# Editing a minibinder against an EFG/EF2 domain protein

The starting design is a 69-residue minibinder with no reliably predicted position on its target, a translation elongation factor EFG/EF2 domain-containing protein from Actinomycetes.

Target: MNTEPRTFPPRPIRGLRARFVRQFSCPSDFADVTVDFEPWEDGFTFEVDREATVVNDPGPRELAAYHAALAAGMREELAELAESASGGGLVVAVAVVVRRTVVHDVDSHAGAFHRAGRLVVREAFDQAYGGPSRPERRRAAPSR

Starting binder: MARVTVQVDDDYVRATYEEGDSRVVIIGPREYVRFLIEAVRDLLLRRYTGRLVVRQRPDRPGTYELVVQ

The predicted pose of the binder on its target:
Amino acid sequence: MNTEPRTFPPRPIRGLRARFVRQFSCPSDFADVTVDFEPWEDGFTFEVDREATVVNDPGPRELAAYHAALAAGMREELAELAESASGGGLVVAVAVVVRRTVVHDVDSHAGAFHRAGRLVVREAFDQAYGGPSRPERRRAAPSR
Amino acid sequence: MARVTVQVDDDYVRATYEEGDSRVVIIGPREYVRFLIEAVRDLLLRRYTGRLVVRQRPDRPGTYELVVQ
């Protein structure tokens, strides 16, 4: 019986890259971010690092819209993971720090970054807790 | 009742949203965070139909509250 909630993240997860790219379909999508997940106070803290790099910077208005969408996608995925957690549940106590953002001047939009936010949280959760039946032969996380 | 507190320190802004047991904090440069707060407002507070109004805390210089009218 496990009555204690898990805390996400259980340790720092840094340099995690999420790339959501669909450039041969309609609509096209491009979002490419690198973030850190740091243990922090209860809740969801989202920080854009003052030294974060931005490739192909679209200006502060569009960049803020993309980062807001990224944060919203992250929050949605965390909420879904917390709802589906068994046993004692899941406590979200995280600071997400954006380190790098890559923008495409035609294919980037808020929707693409929202999807990247969901993907990066799922990847962080998998790295934190992994599948219980993962083979012992360790490899780099599968490319997506 | 939702409560949003905004703390400004030089060009740095921290916005804290609290409702019940939920807490979301957004941090970043001032000119950038304004757009972040506006963009996230509807994603976090879409259950409210009023406007968010900025109000300065007279007892905490550099601290502002956002309230729903």

All structures and outcomes here are computed predictions, untested by experiment. Each design edits the best binder so far, called the parent, and is compared with it.

## Design 1

What does aspartate in place of Leu43 do in the binder's helix?

Result: The design ranks worse. Neither version has a reliable placement, so contacts cannot explain why.

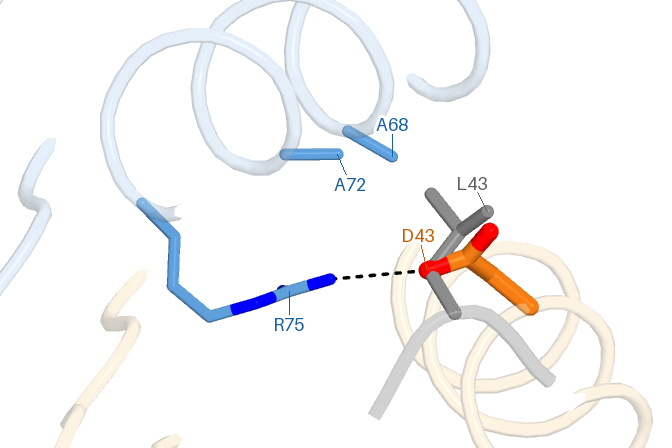
Aspartate (orange) in place of Leu43 (gray), with target Ala68, Ala72 and Arg75 (blue). These views use one predicted model apiece and draw its polar contacts as dashes; a bond that most other predictions lack is treated as absent in the text.

## Design 2

How does leucine in place of Val25, in the third strand, fare?

Result: It comes out behind in the prediction. Placement remains uncertain, leaving the cause open.

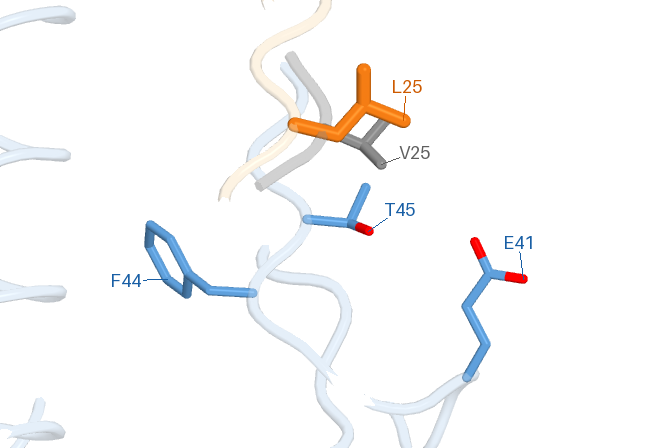
Leucine in place of Val25, with target Glu41, Phe44 and Thr45.

## Design 3

What follows from glutamate in place of Tyr32, tryptophan in place of Phe35 and arginine in place of Leu43?

Result: These loop and helix edits are together predicted to be deleterious. There are still no dependable contacts to interpret.

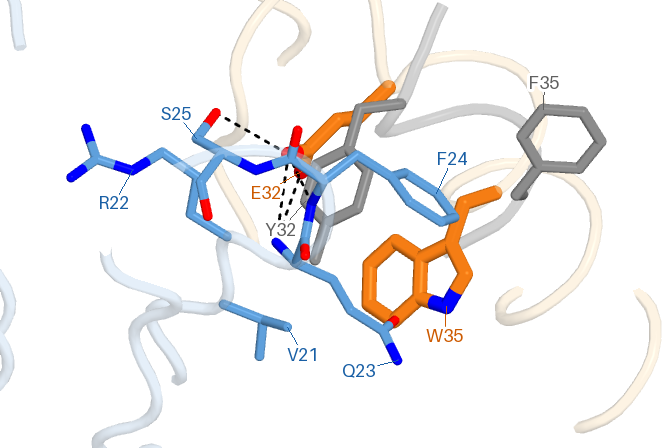
The Tyr32 and Phe35 edits, with the parent overlaid on the new pose and target residues Val21 to Ser25.

## Design 4

What about threonine in place of Val24 and glutamate in place of Val33?

Result: The design ranks far better and becomes the parent. The binder now has a defined position, with third-strand Thr24 lying against target Phe44 and Arg75 and hydrogen-bonding to the latter. Loop residue Glu33 makes no lasting contact. Threonine's added hydroxyl plausibly helps, but neither edit is tested alone.

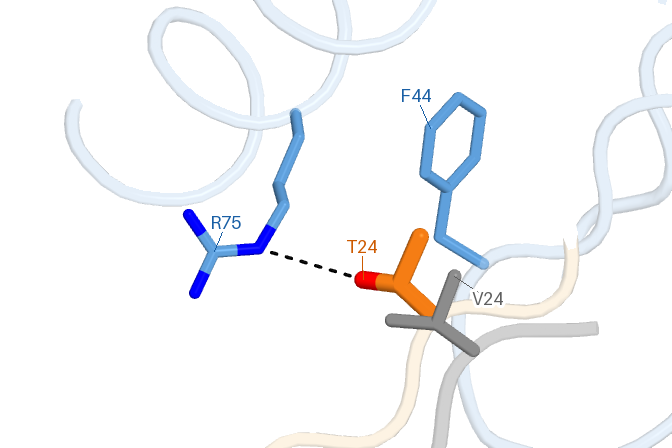
Threonine in place of Val24, with target Phe44 and Arg75.

## Design 5

Does tyrosine in place of Phe35 change anything?

Result: The edit is predicted to be neutral and is not kept. Either ring rests against target Pro60 and Arg61, suggesting the hydroxyl adds little.

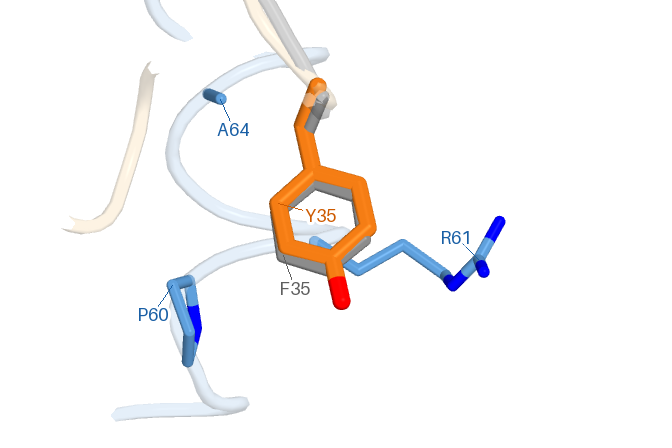
Tyrosine in place of Phe35, with target Pro60, Arg61 and Ala64.

## Design 6

What if arginine in place of Gln7 and leucine in place of Gly28 accompany tyrosine in place of Phe35?

Result: The modelled interaction gets stronger, and all three edits carry forward. Third-strand Leu28 nestles against target Val48, which glycine only grazes. Arg7 makes no lasting contact and Tyr35 keeps the same partners, so added hydrophobic packing is the likeliest, though unproven, cause.

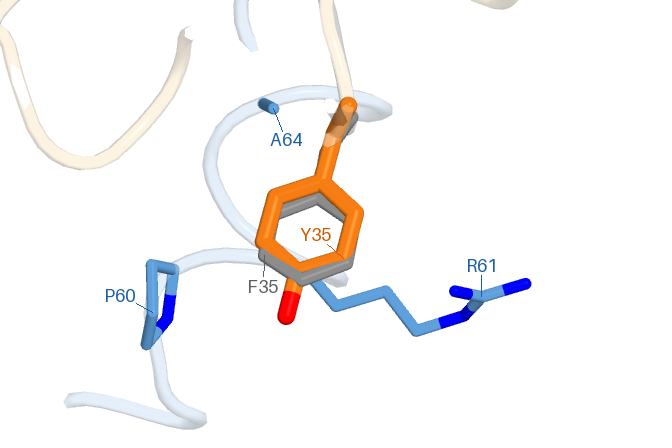
Tyrosine in place of Phe35, beside target Pro60, Arg61 and Ala64.

## Design 7

How do leucine in place of Tyr12, asparagine in place of Arg23 and alanine in place of Pro29 fare?

Result: The design ranks far worse and loses its defined position. In the parent, Tyr12 engages target Asp49 and Arg50, Arg23 forms a salt bridge with target Glu41, and Pro29 meets target Val48. Any of these strand contacts could matter.

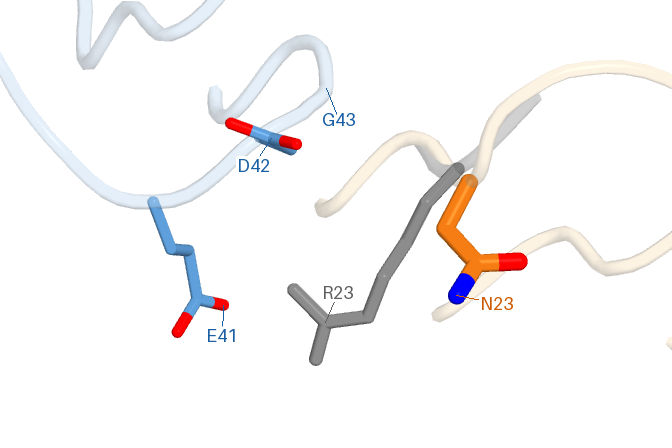
Asparagine in place of Arg23, overlaid on the parent's pose, with target Glu41, Asp42 and Gly43.

## Design 8

What comes of proline in place of Val8, arginine in place of Ile27 and valine in place of Ile37?

Result: This design comes out ahead in the prediction and becomes the parent. Arg27 keeps the third strand's backbone hydrogen bonds to target Phe46 and Val48 and adds a salt bridge to target Glu47. That charge pairing may explain the gain, since the other edited positions lack steady target contacts. Binder Arg23 meanwhile loses its salt bridge, and Thr24 its hydrogen bond.

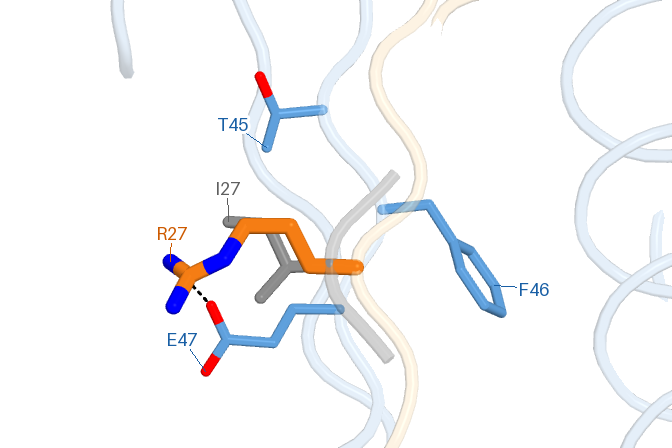
Arginine in place of Ile27, with target Thr45, Phe46 and Glu47.

## Design 9

What happens with glutamate in place of both Asp11 and Tyr12, and leucine in place of Tyr32?

Result: The modelled interaction gets much weaker. Position 11 loses its salt bridge to target Arg50, and position 12 its hold on target Glu47 and Arg50. Whereas Tyr32 spans target Pro60, Leu63, Ala64 and His67, the smaller leucine reaches only Pro60.

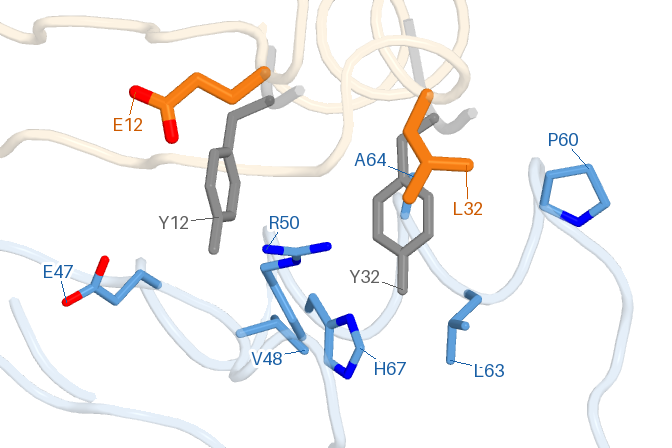
Leucine in place of Tyr32 and glutamate in place of Tyr12, with target Glu47, Arg50, Pro60 and His67.

## Design 10

What about phenylalanine in place of Arg27, isoleucine in place of Tyr32 and tryptophan in place of Tyr35?

Result: The combination is predicted to destabilize the complex greatly, and placement becomes uncertain. Removing the charge partner of target Glu47 while changing both loop tyrosines may be responsible.

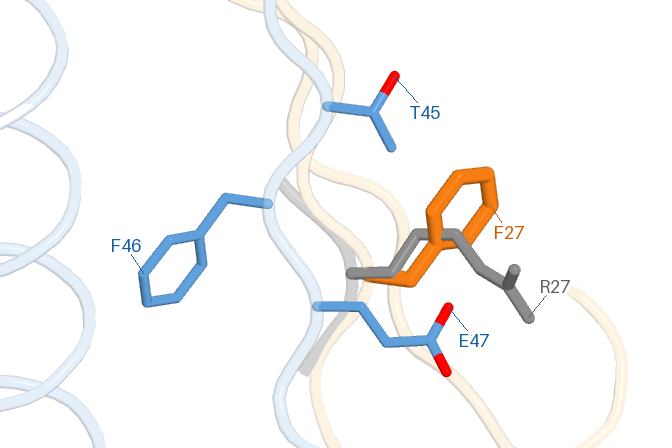
Phenylalanine in place of Arg27, overlaid on the parent's pose, with target Thr45, Phe46 and Glu47.

## Design 11

What does tryptophan in place of both Pro29 and Glu38 do?

Result: The design falls far behind in the prediction. Trp29 keeps contact with target Val48 and reaches target Asp49, Arg50 and Val54. However, the salt bridges from Glu38 to target Arg61 and from Asp11 to target Arg50 disappear, perhaps outweighing those additions.

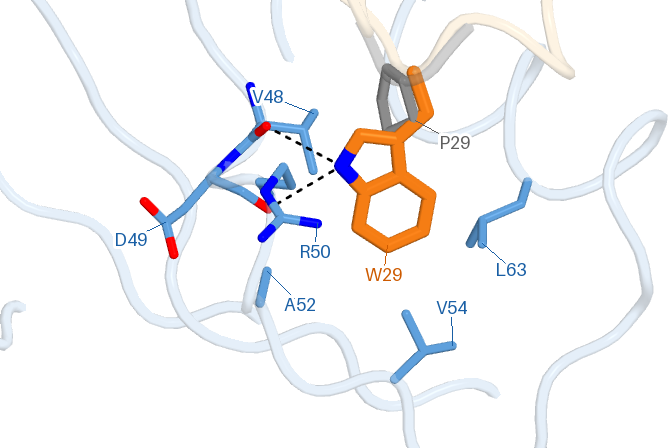
Tryptophan in place of Pro29, with target Val48, Asp49, Arg50 and Val54.

## Design 12

How do asparagine in place of Tyr32, aspartate in place of Glu38 and tyrosine in place of Arg47 fare?

Result: They rank far worse. Asn32 retains only target Ala64, and the shorter Asp38 misses target Arg61. New hydrogen bonds from helix residue Tyr47 to target Glu76 and His114 apparently cannot compensate.

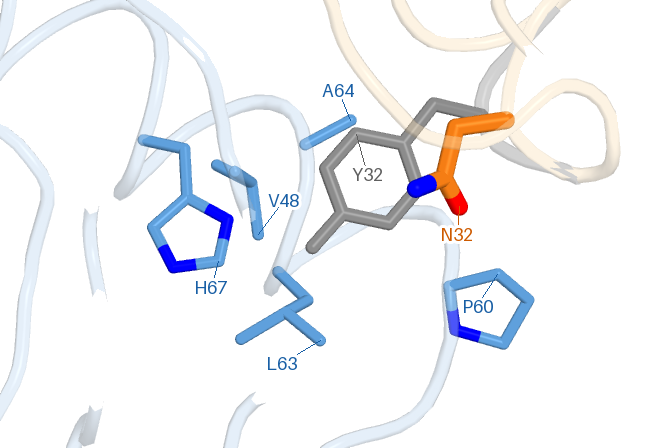
Asparagine in place of Tyr32, with target Pro60, Leu63, Ala64 and His67.

## Design 13

What is the effect of tryptophan in place of Tyr32?

Result: The design ranks about level, so the parent stays. Tryptophan covers the same helical patch and adds target Val48, but lacks the hydrogen bond to target His67. Broad aromatic coverage may be what counts here.

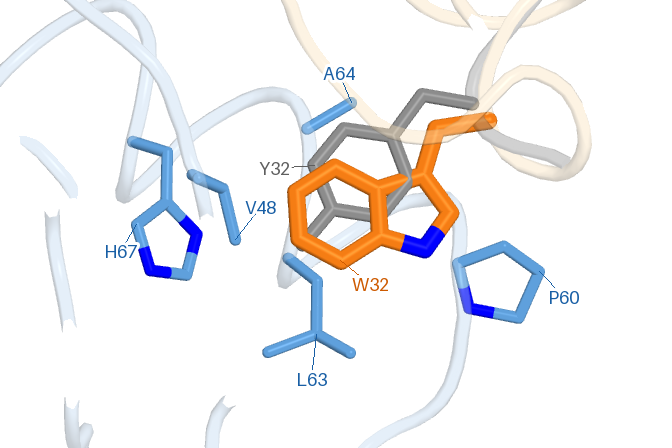
Tryptophan in place of Tyr32, with target Val48, Pro60, Leu63, Ala64 and His67.

## Design 14

What follows from leucine in place of Arg27, methionine in place of Tyr32 and proline in place of Leu36?

Result: The set is predicted to be strongly deleterious, leaving no dependable placement. It removes a salt bridge and an aromatic ring, and proline may distort the binder's helix where Leu36 skims target Ala68.

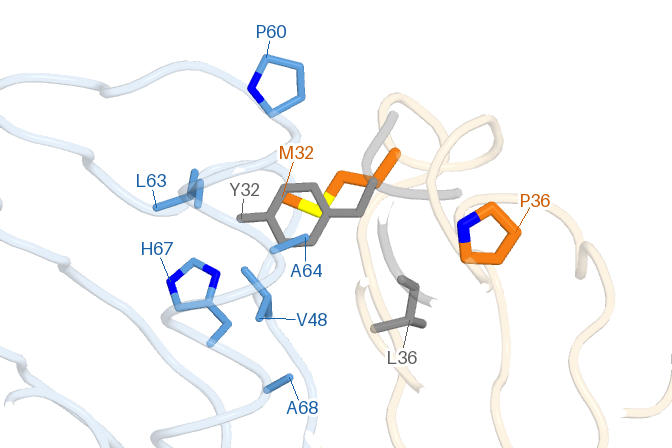
Methionine in place of Tyr32 and proline in place of Leu36, with target Pro60, Ala64, His67 and Ala68.

## Design 15

What happens with lysine in place of Glu31, leucine in place of Ala39 and alanine in place of Arg47?

Result: The modelled interaction gets far weaker. The binder shifts, with helix position 39 moving from target Ala65 to His67 and Ala68, possibly to accommodate leucine's bulk. Position 47 loses target Glu76, and position 31 its faint contact with target Pro60.

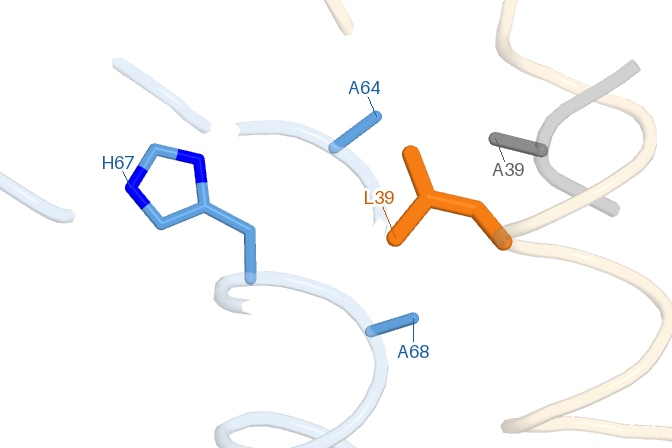
Leucine in place of Ala39, with the parent overlaid on the new pose and target Ala64, His67 and Ala68.

## Design 16

What about serine in place of Asp11, histidine in place of Tyr12 and aspartate in place of Glu31?

Result: The prediction puts this design far behind. Uncharged Ser11 cannot form the salt bridge to target Arg50, and His12 trades target Glu47 for a hydrogen bond to the target's Val48 backbone. These changes are the likelier causes, since position 31 still brushes target Pro60.

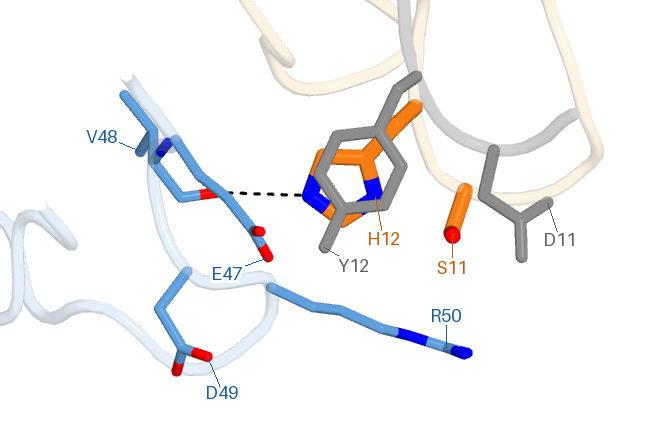
Histidine in place of Tyr12 and serine in place of Asp11, with target Glu47 to Arg50.

## Design 17

How does the binder fare with lysine in place of Tyr32 and aspartate in place of Tyr35?

Result: It ranks far worse and has no clear docking position. Charged side chains probably substitute poorly for rings on this largely nonpolar stretch of target helix.

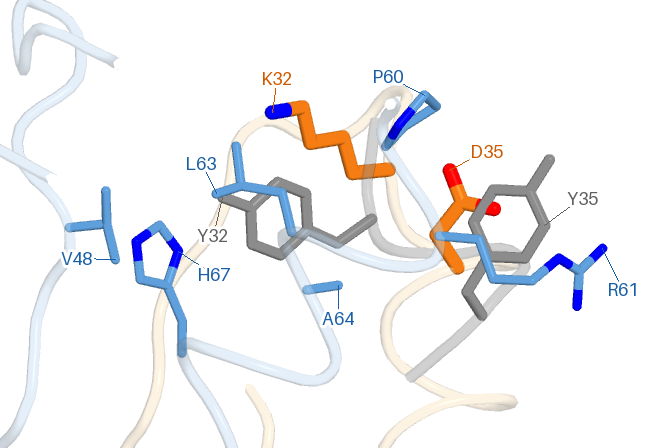
Lysine in place of Tyr32 and aspartate in place of Tyr35, with target Pro60, Arg61, Ala64 and His67.

## Design 18

What does threonine in place of Tyr35 do?

Result: This edit alone is predicted to destabilize the complex severely, and placement becomes unreliable. Threonine is probably too short to replace the ring against target Pro60 and Arg61.

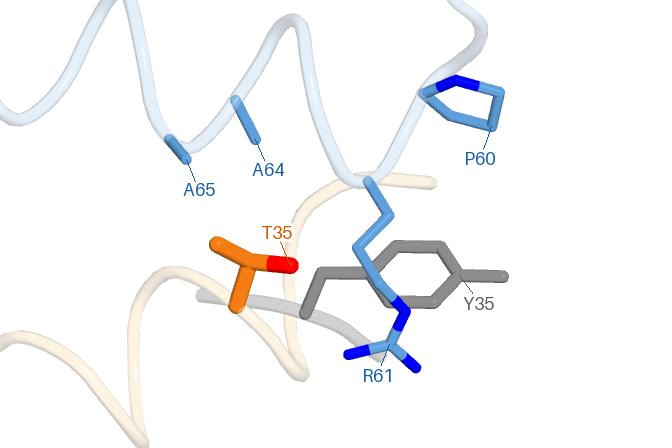
Threonine in place of Tyr35, with target Pro60, Arg61, Ala64 and Ala65.

## Design 19

How does valine in place of Ala2, in the first strand, fare?

Result: The edit is predicted to be beneficial and is kept. Alanine has no lasting target contact and valine only grazes target Arg75, so contacts hardly explain the gain.

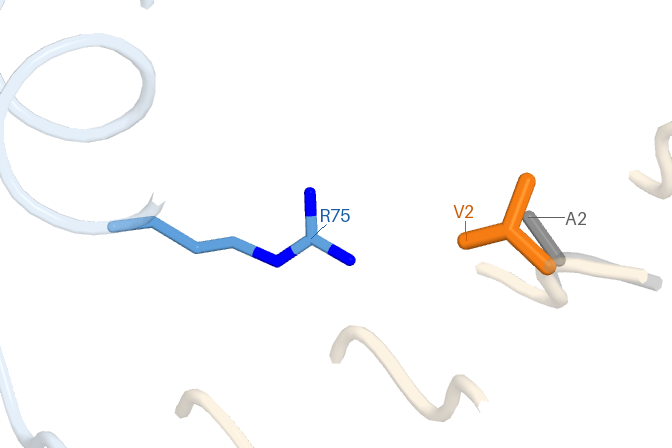
Valine in place of Ala2, with target Arg75.

## What the predictions favor

Design 19 is the best overall and ranks far better than the start. It carries Val2, Arg7, Pro8, Thr24, Arg27, Leu28, Glu33, Tyr35 and Val37.

Final binder: MVRVTVRPDDDYVRATYEEGDSRTVIRLPREYERYLVEAVRDLLLRRYTGRLVVRQRPDRPGTYELVVQ

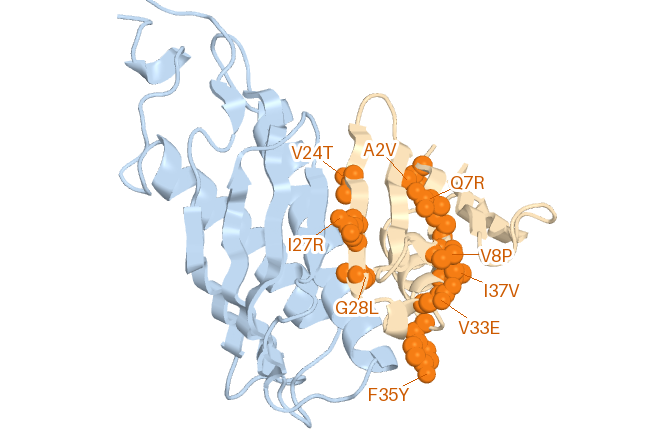
The final complex, with the target pale blue, the binder pale orange and side chains that differ from the start as orange spheres.

The predictions favor a binder strand, residues 23 to 29, whose backbone pairs with target Phe44, Phe46 and Val48. Its preferred side chains appear to be threonine at 24 near target Arg75, a positive charge at 27 for target Glu47, and hydrophobic groups at 26 and 28 against target Phe46.

Against the target's helix, they favor aromatic loop residues: tyrosine or tryptophan at 32, and tyrosine or phenylalanine at 35. The best model also sets Leu43 against target Ala68, Ala69 and Ala72, and Tyr12 against target Glu47 and Arg50. Binder Asp11, Glu19, Glu38 and Arg47 pair with the opposite charges of target Arg50, Arg75, Arg61 and Glu76, respectively.

The predictions disfavor removing the loop's rings, breaking the salt bridges at 11, 27 or 38, and introducing proline at 36 or bulk at 39. Of these warnings, only ring loss at 35 rests on an isolated edit; the others are inferred from combinations.